# Reshaping a nanobody against a Kutzneria protease inhibitor

A valine on a beta strand, a small hydrophobic knob among acidic neighbours, is the landmark of this site on the subtilase-type protease inhibitor from Kutzneria. The starting nanobody approaches it with both CDR1 and CDR3.

Target sequence: MLRQLWVASLVLLSAVTVDQQGGVALRADEPQVGSELQLTKVAGAGDTVKRLERVLLCDPVGGDHPYGDAACHDLSVASSDFDHLPGDPNGVCATGSRHYDPVTVSATGIWEGTPITFEKTYDNPCKLRLHTGPVFEF

Starting nanobody: QVQLQESGGGLVQPGGSLRLSCAASGFTISDALMRWYRQAPGEEREFVAFILSGSDITNYADSVKGRFTISRDNGKNTLYLQMNSLKPEDTAVYFCVANRRGAGSSWGQGTQVTVSS

Modelled complex:
Amino acid sequence: MLRQLWVASLVLLSAVTVDQQGGVALRADEPQVGSELQLTKVAGAGDTVKRLERVLLCDPVGGDHPYGDAACHDLSVASSDFDHLPGDPNGVCATGSRHYDPVTVSATGIWEGTPITFEKTYDNPCKLRLHTGPVFEF
Amino acid sequence: QVQLQESGGGLVQPGGSLRLSCAASGFTISDALMRWYRQAPGEEREFVAFILSGSDITNYADSVKGRFTISRDNGKNTLYLQMNSLKPEDTAVYFCVANRRGAGSSWGQGTQVTVSS
């Protein structure tokens, strides 16, 4: 009865580690399912259009986001729901920052193994900051 | 320790094709988010394409979508950019960029692409 030995050998070669939550886990040396996003911001008009992009990796923080630790934290709290980020709840927009000056932001990639596609236009940079906090602060 | 070396640039006529290569050393390419950037004379660096770590999920700048294809060969630890239907506005230095978890960006030295009749 050598069939059981072969099955055991195949399991060892292609190794699936058991996780405490929800059954079969990945290999012990398998990296955590990553969070990897490209974040973009397009602001301005005509000849002054600025296109900015940053890469944000989380757990641990990596990429080129200037506020990567805070951005990763806020995305984790919101479970990558960009419409319900913590934002800047105590922030206010000064009168000079309330005019229509549209800014479009987007996110593309994976959050904890789940594909993400997000795009939204805010009326001005102050509203962007109030709703999204550090996530698009670059 | 970490190094990225681009190659495959050159002079090509409009409508032509080039394949850029980026050989990586000091890390495993499939563990990194890999990107191509380009910079034309007097311009800011511009995103071209990315491929996520551990998967084949890709994204492209609108200006190259449908013409350029990013890919990697894990066996050769090499990133590629296939560029088809090249236009004069694709003229730039092309940079390979790697982003690993727990680290910032690592940049190659770049390879010149010139599209000119």

All structures here are computed, and the effect of each edit is inferred from a prediction of the interface rather than measured. Residues are numbered sequentially along each chain, without an antibody numbering scheme.

The valine is target V55, initially covered by binder L33, R35 and N99. CDR2 lies against target E36, Q38 and T108 to I110, the framework meets target E53, and the CDR3 backbone hydrogen bonds to the target loop at V61 and G63. Each mutant is made from, and compared with, the best design so far, called the working design.

## 1. S55T

S55T in CDR2 is predicted to be advantageous and enters the working design. The serine only grazes target I110, the threonine has no consistent partner, and binder I57 loses its packing against I110. These contacts do not explain the gain.

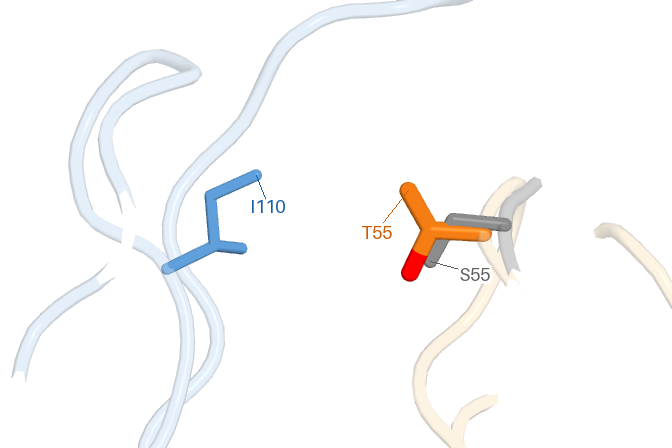
S55T beside target I110, with the old side chain gray, the new one orange and target residues blue. These views use one predicted model apiece and draw its polar contacts as dashes; the discussion ignores those that don't recur across predictions.

## 2. R35K

With R35K in CDR1, predicted binding is much weaker, so arginine stays. It rests on target V55 and forms a salt bridge with D64, whereas the mutant cannot be placed reliably. Lysine keeps the charge but is shorter and lacks the broad guanidinium group, so with these neighbours it may fail to hold D64.

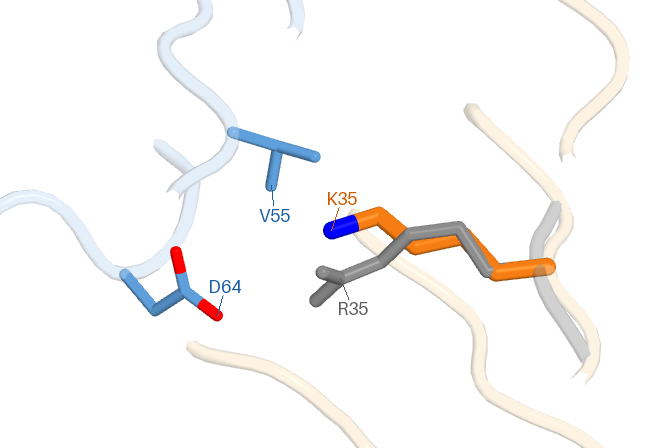
R35K overlaid on the earlier pose, with target V55 and D64.

## 3. S105K

S105K in CDR3 ranks far lower and is dropped. The serine sits at the fringe of target G63 and D64. A lysine near that aspartate might seem attractive, but no dependable complex emerges, and such marginal contacts leave the cause unclear.

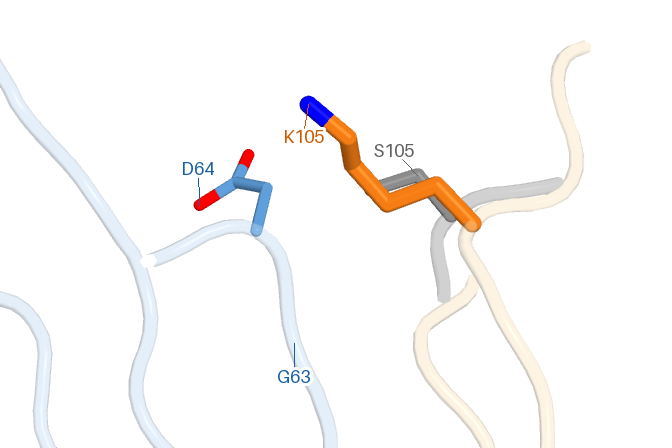
S105K superimposed on the earlier pose near target G63 and D64.

## 4. L52D+S53E

The CDR2 pair L52D+S53E is predicted to destabilize the complex severely, and neither edit is kept. Binder L52 covers target G109 and I110, while S53 hydrogen bonds to target E36 through backbone and side chain. The mutant's placement is uncertain. Lost hydrophobic packing and repulsion from E36 are both plausible, but the edits cannot be judged separately.

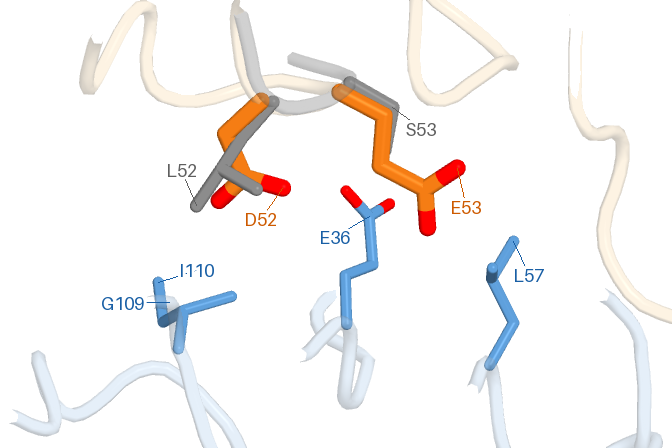
L52D+S53E laid onto the earlier pose, with target E36, L57, G109 and I110.

## 5. N99T+R101Q

N99T+R101Q in CDR3 is a much poorer predicted binder and is set aside. In the working design, N99 touches target V55 and G63, and R101 lies along target L57 and P60 while forming a salt bridge with E36. No convincing binding mode remains. Glutamine gives up charge and reach, and threonine branches close to the backbone, so either could be responsible.

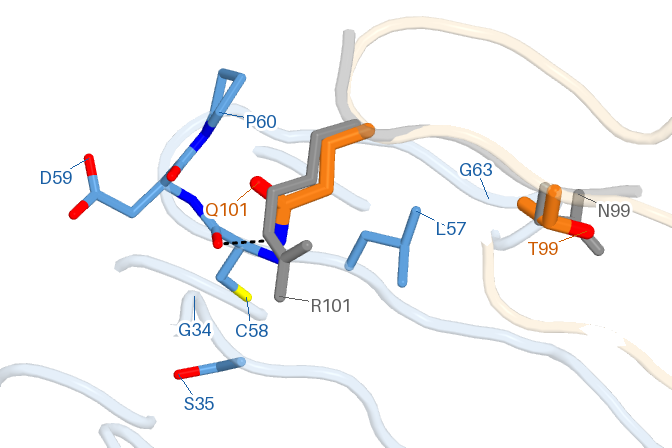
N99T+R101Q with target G34, S35, L57 to P60 and G63.

## 6. S53G

S53G is predicted to be highly damaging, and serine remains. Glycine removes the hydroxyl that bonds to target E36 and adds flexibility to CDR2. Losing that small polar anchor may be why the nanobody has no well-defined position.

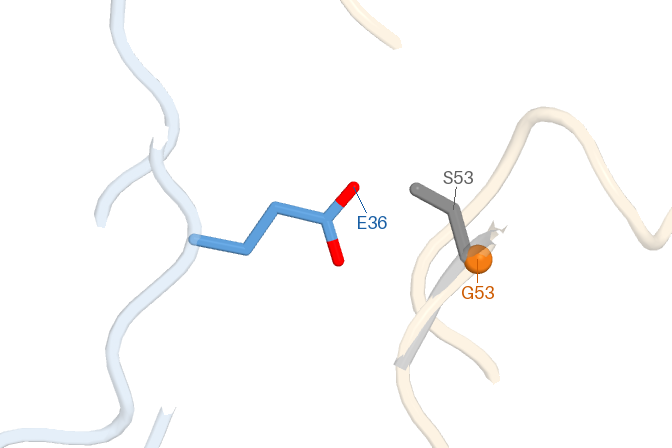
S53G mapped onto the earlier pose beside target E36.

## 7. R101H

R101H ranks higher and becomes the working design. Histidine keeps the packing on target L57 and P60 and exchanges the E36 salt bridge for a hydrogen bond. It also touches target G34 and S35 and bonds to the backbone of C58, while binder N99 shifts from target G63 to L57. The closer fit to the target's main chain probably offsets the lost ion pair.

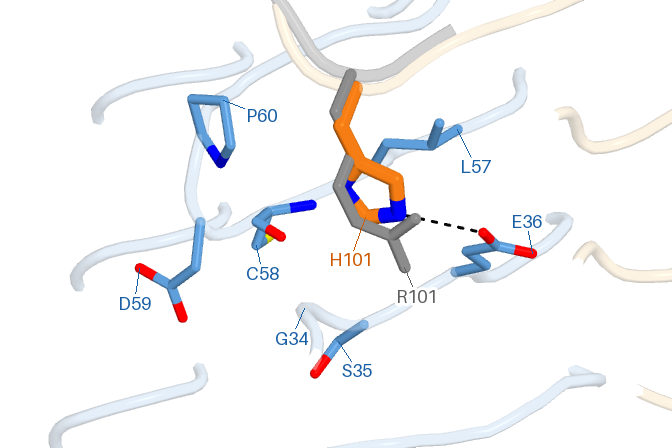
R101H among target G34 to E36 and L57 to P60.

## 8. N99F

Predicted binding is weaker with N99F, so the working design keeps asparagine. That residue contacts target V55 and L57, whereas the phenyl ring spans V55, G63 and D64. Binder R35 leaves target D64 for Q38 and E53, and binder L33 comes off V55. In this setting, the ring seems to cost more by displacing its neighbours than it gains in packing.

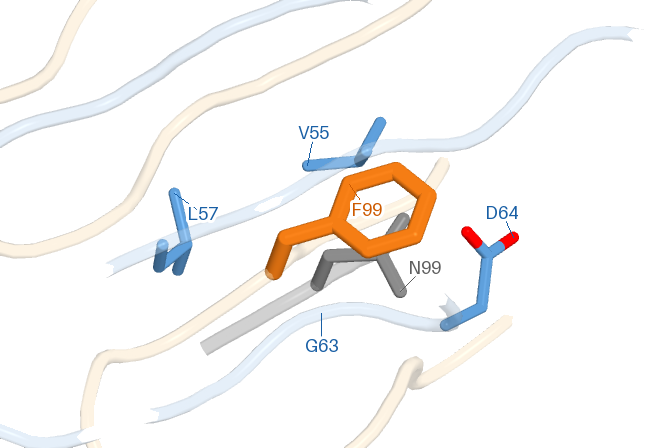
N99F with target V55, L57, G63 and D64.

## 9. N59A

N59A in CDR2 ranks much lower and is discarded. Asparagine leans on target T108, while alanine makes no lasting contact. The methyl group is probably too short to support this edge of the interface, and renewed contact between binder N99 and target G63 does not compensate.

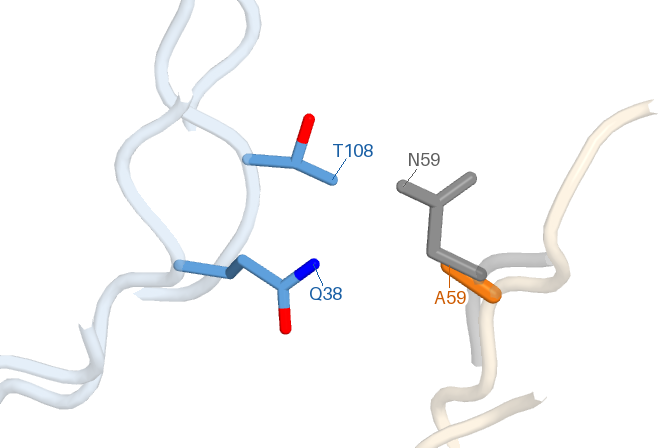
N59A near target Q38 and T108.

## 10. S53D

S53D is predicted to destabilize the complex greatly and is not retained. Serine can donate a hydrogen bond to target E36, whereas aspartate would confront it with another negative charge. The modelled arrangement is unreliable, but together with the glycine result this suggests a need for the serine hydroxyl.

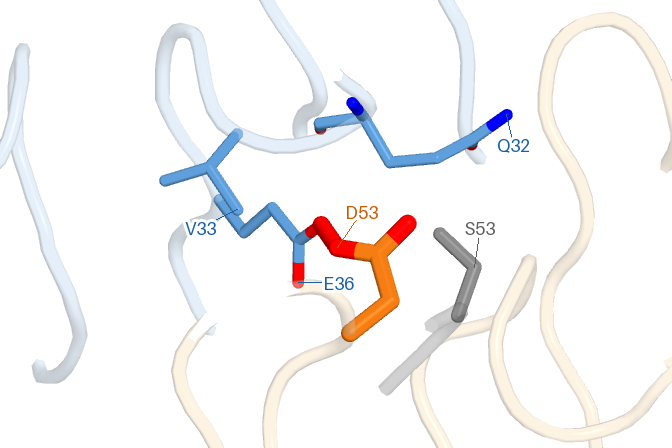
S53D with target Q32, V33 and E36.

## 11. R35K+N99F+H101R

R35K+N99F+H101R is a far better predicted binder, and all three edits carry forward. Binder K35 still touches target V55 but hydrogen bonds to Q38 in place of the D64 salt bridge. Binder F99 covers target V55, G63 and D64. The restored R101 packs against target G34, L57 and P60 and bonds to the backbone of S35 and C58.

R35K and N99F each ranked lower alone. This sequence differs from mutant 2 only by F99, so the ring is strongly favored once K35 and R101 are present. A reasonable inference is that lysine leaves room near D64 and phenylalanine fills it. Neighbouring side chains can therefore be worth testing together even after failing separately.

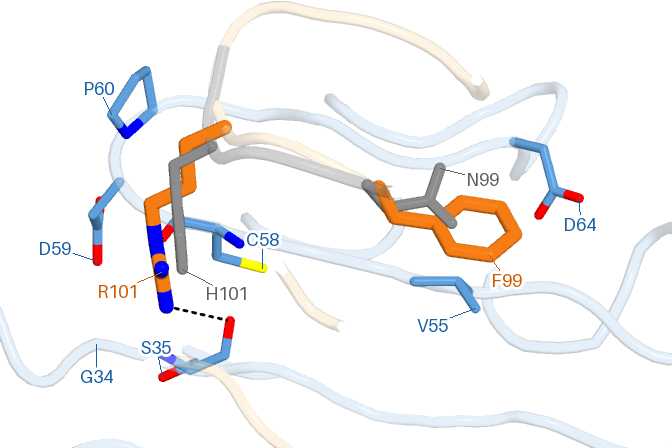
The N99F and H101R edits with target G34, S35, V55, C58 to P60 and D64.

## 12. F99N+R101Y

F99N+R101Y makes predicted binding far weaker, leaving the working design unchanged. It removes the ring over target V55 and the arginine that bonds to the backbone of target S35 and C58, and no clear docking arrangement results. Because it recreates the K35 and N99 pairing of mutant 2, tyrosine cannot be singled out for blame.

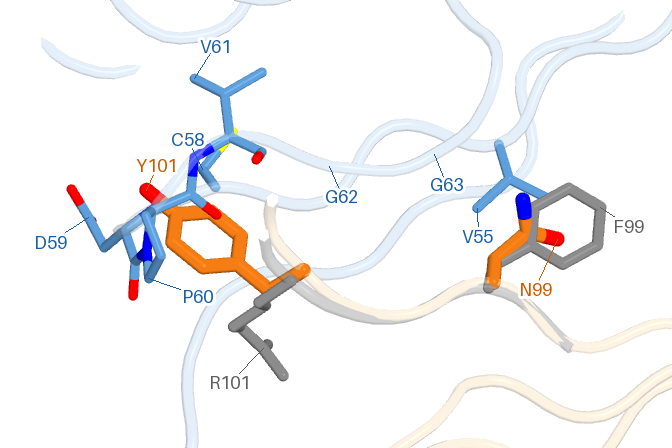
F99N+R101Y overlaid on the earlier pose, with target V55 and C58 to G63.

## 13. L33G

L33G in CDR1 is predicted to be very damaging and is rejected. Leucine covers target V55 and L57, but glycine merely brushes E36. Binder K35 also loses its bond to target Q38, and binder F50 moves from target T108 to V55. Emptying this hydrophobic position appears to unsettle the surrounding interface.

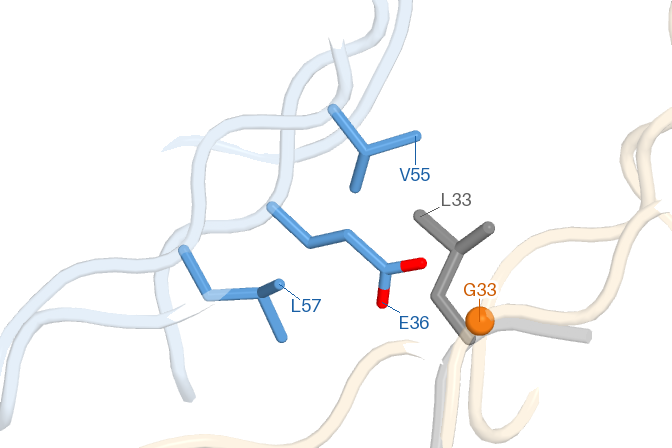
L33G beside target E36, V55 and L57.

## 14. F50V

F50V in CDR2 gives a much poorer predicted binder, so phenylalanine stays. Its ring lies across target Q38 and T108, while valine scarcely reaches Q38. Binder K35 gains a salt bridge with target E53, apparently too little to replace that broad packing surface.

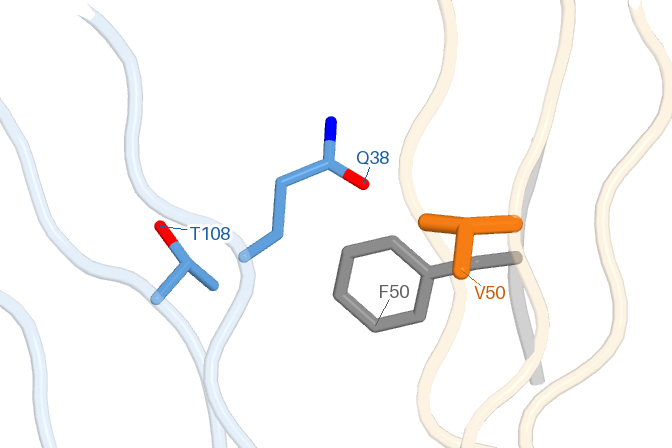
F50V with target Q38 and T108.

## 15. S53T+F99I

S53T+F99I ranks far below the working design and goes no further. With no trustworthy pose, the explanation rests on the old contacts. Threonine retains a hydroxyl for target E36 but adds a methyl that may crowd it, and isoleucine lacks the flat face that covers target V55, G63 and D64. Either edit, or both, could account for the loss.

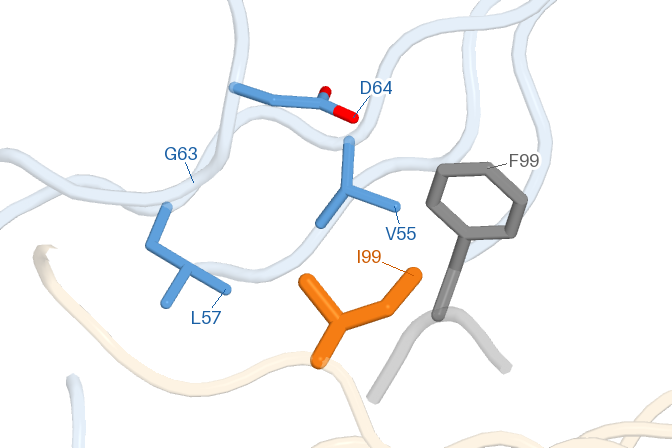
The F99I edit with target V55, L57, G63 and D64.

## 16. F99W

F99W is predicted to destabilize the complex sharply and is left out. Phenylalanine fits between target V55 and the loop at G63 and D64, but the tryptophan mutant finds no settled orientation. Its larger ring system may simply exceed the available space.

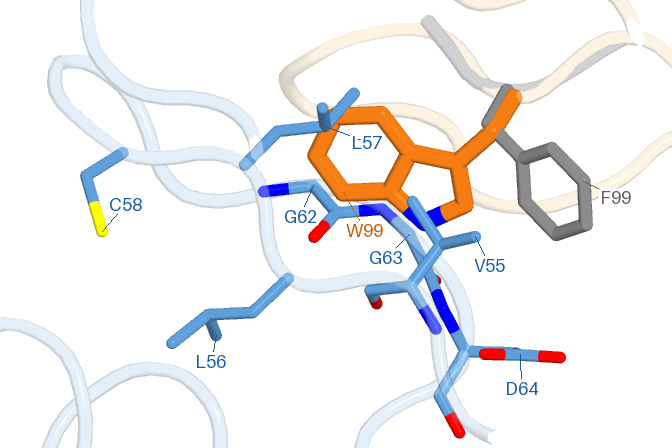
F99W superimposed on the earlier pose, with target V55 to C58 and G62 to D64.

## 17. F99L

Predicted binding is much weaker for F99L, so F99 is retained. Leucine is hydrophobic too, yet the complex becomes uncertain. It may lack the reach and flatness to span target V55, G63 and D64. Taken together, the substitutions here suggest that shape matters more than hydrophobicity alone.

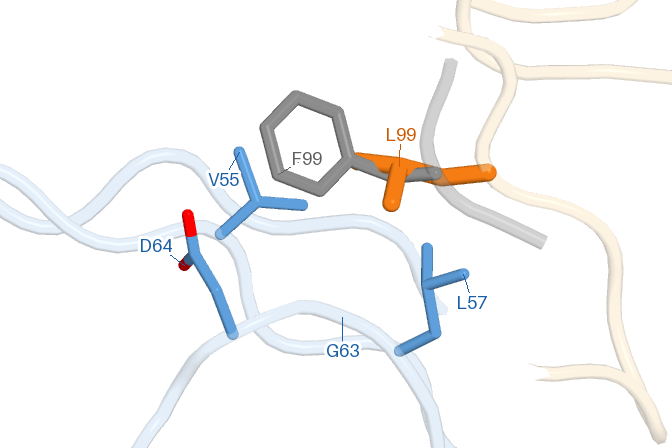
F99L near target V55, L57, G63 and D64.

## 18. L33F+G102L

L33F+G102L is predicted to stabilize the complex, and both edits are adopted. In CDR1, F33 preserves the contacts with target V55 and L57 and extends to E36. In CDR3, L102 keeps glycine's backbone hydrogen bond to target V61 and adds packing against P60. Both appear to enlarge an existing contact surface, though their contributions cannot be separated.

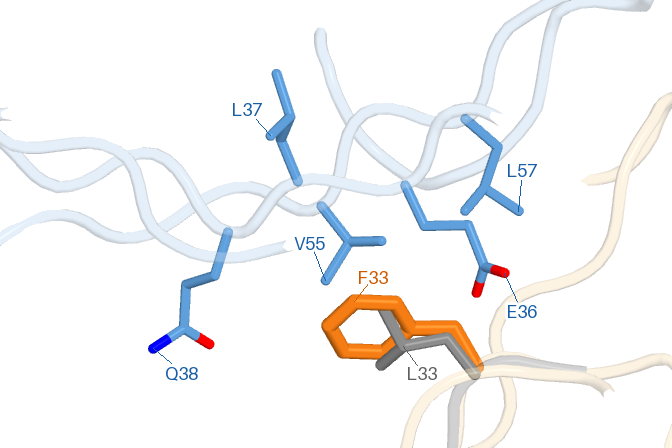
The L33F edit with target E36 to Q38, V55 and L57.

## What this target wants from a binder

Mutant 18 is the best design overall, ranking far above the start with a confidently predicted interface. Its net edits are L33F+R35K+S55T+N99F+G102L.

Final sequence: QVQLQESGGGLVQPGGSLRLSCAASGFTISDAFMKWYRQAPGEEREFVAFILSGTDITNYADSVKGRFTISRDNGKNTLYLQMNSLKPEDTAVYFCVAFRRLAGSSWGQGTQVTVSS

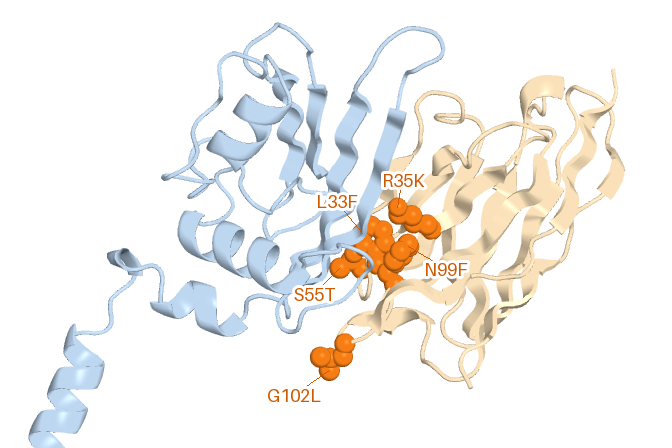
The whole final complex, with the target pale blue, the binder pale orange and side chains that differ from the start as orange spheres.

The predictions favor hydrophobic cover over target V55 and L57: a substantial side chain at binder position 33, and phenylalanine at 99 paired with lysine at 35, which bonds to target Q38. They also favor keeping binder F50 across target Q38 and T108, with binder N59 supporting T108.

Around this core, the preferred polar contacts are binder S53 to target E36 and a hydrogen-bonding residue at 101, arginine or histidine depending on context, against the target backbone at C58. The CDR3 main chain pairs with target V61 and G63, leaving room for leucine at binder position 102.

The predictions disfavor shrinking binder positions 33, 50 or 59, putting glycine or an acid at 53, and placing lysine at 105. They also argue against exchanging F99 for an aliphatic residue or tryptophan, or introducing either K35 or F99 without the other.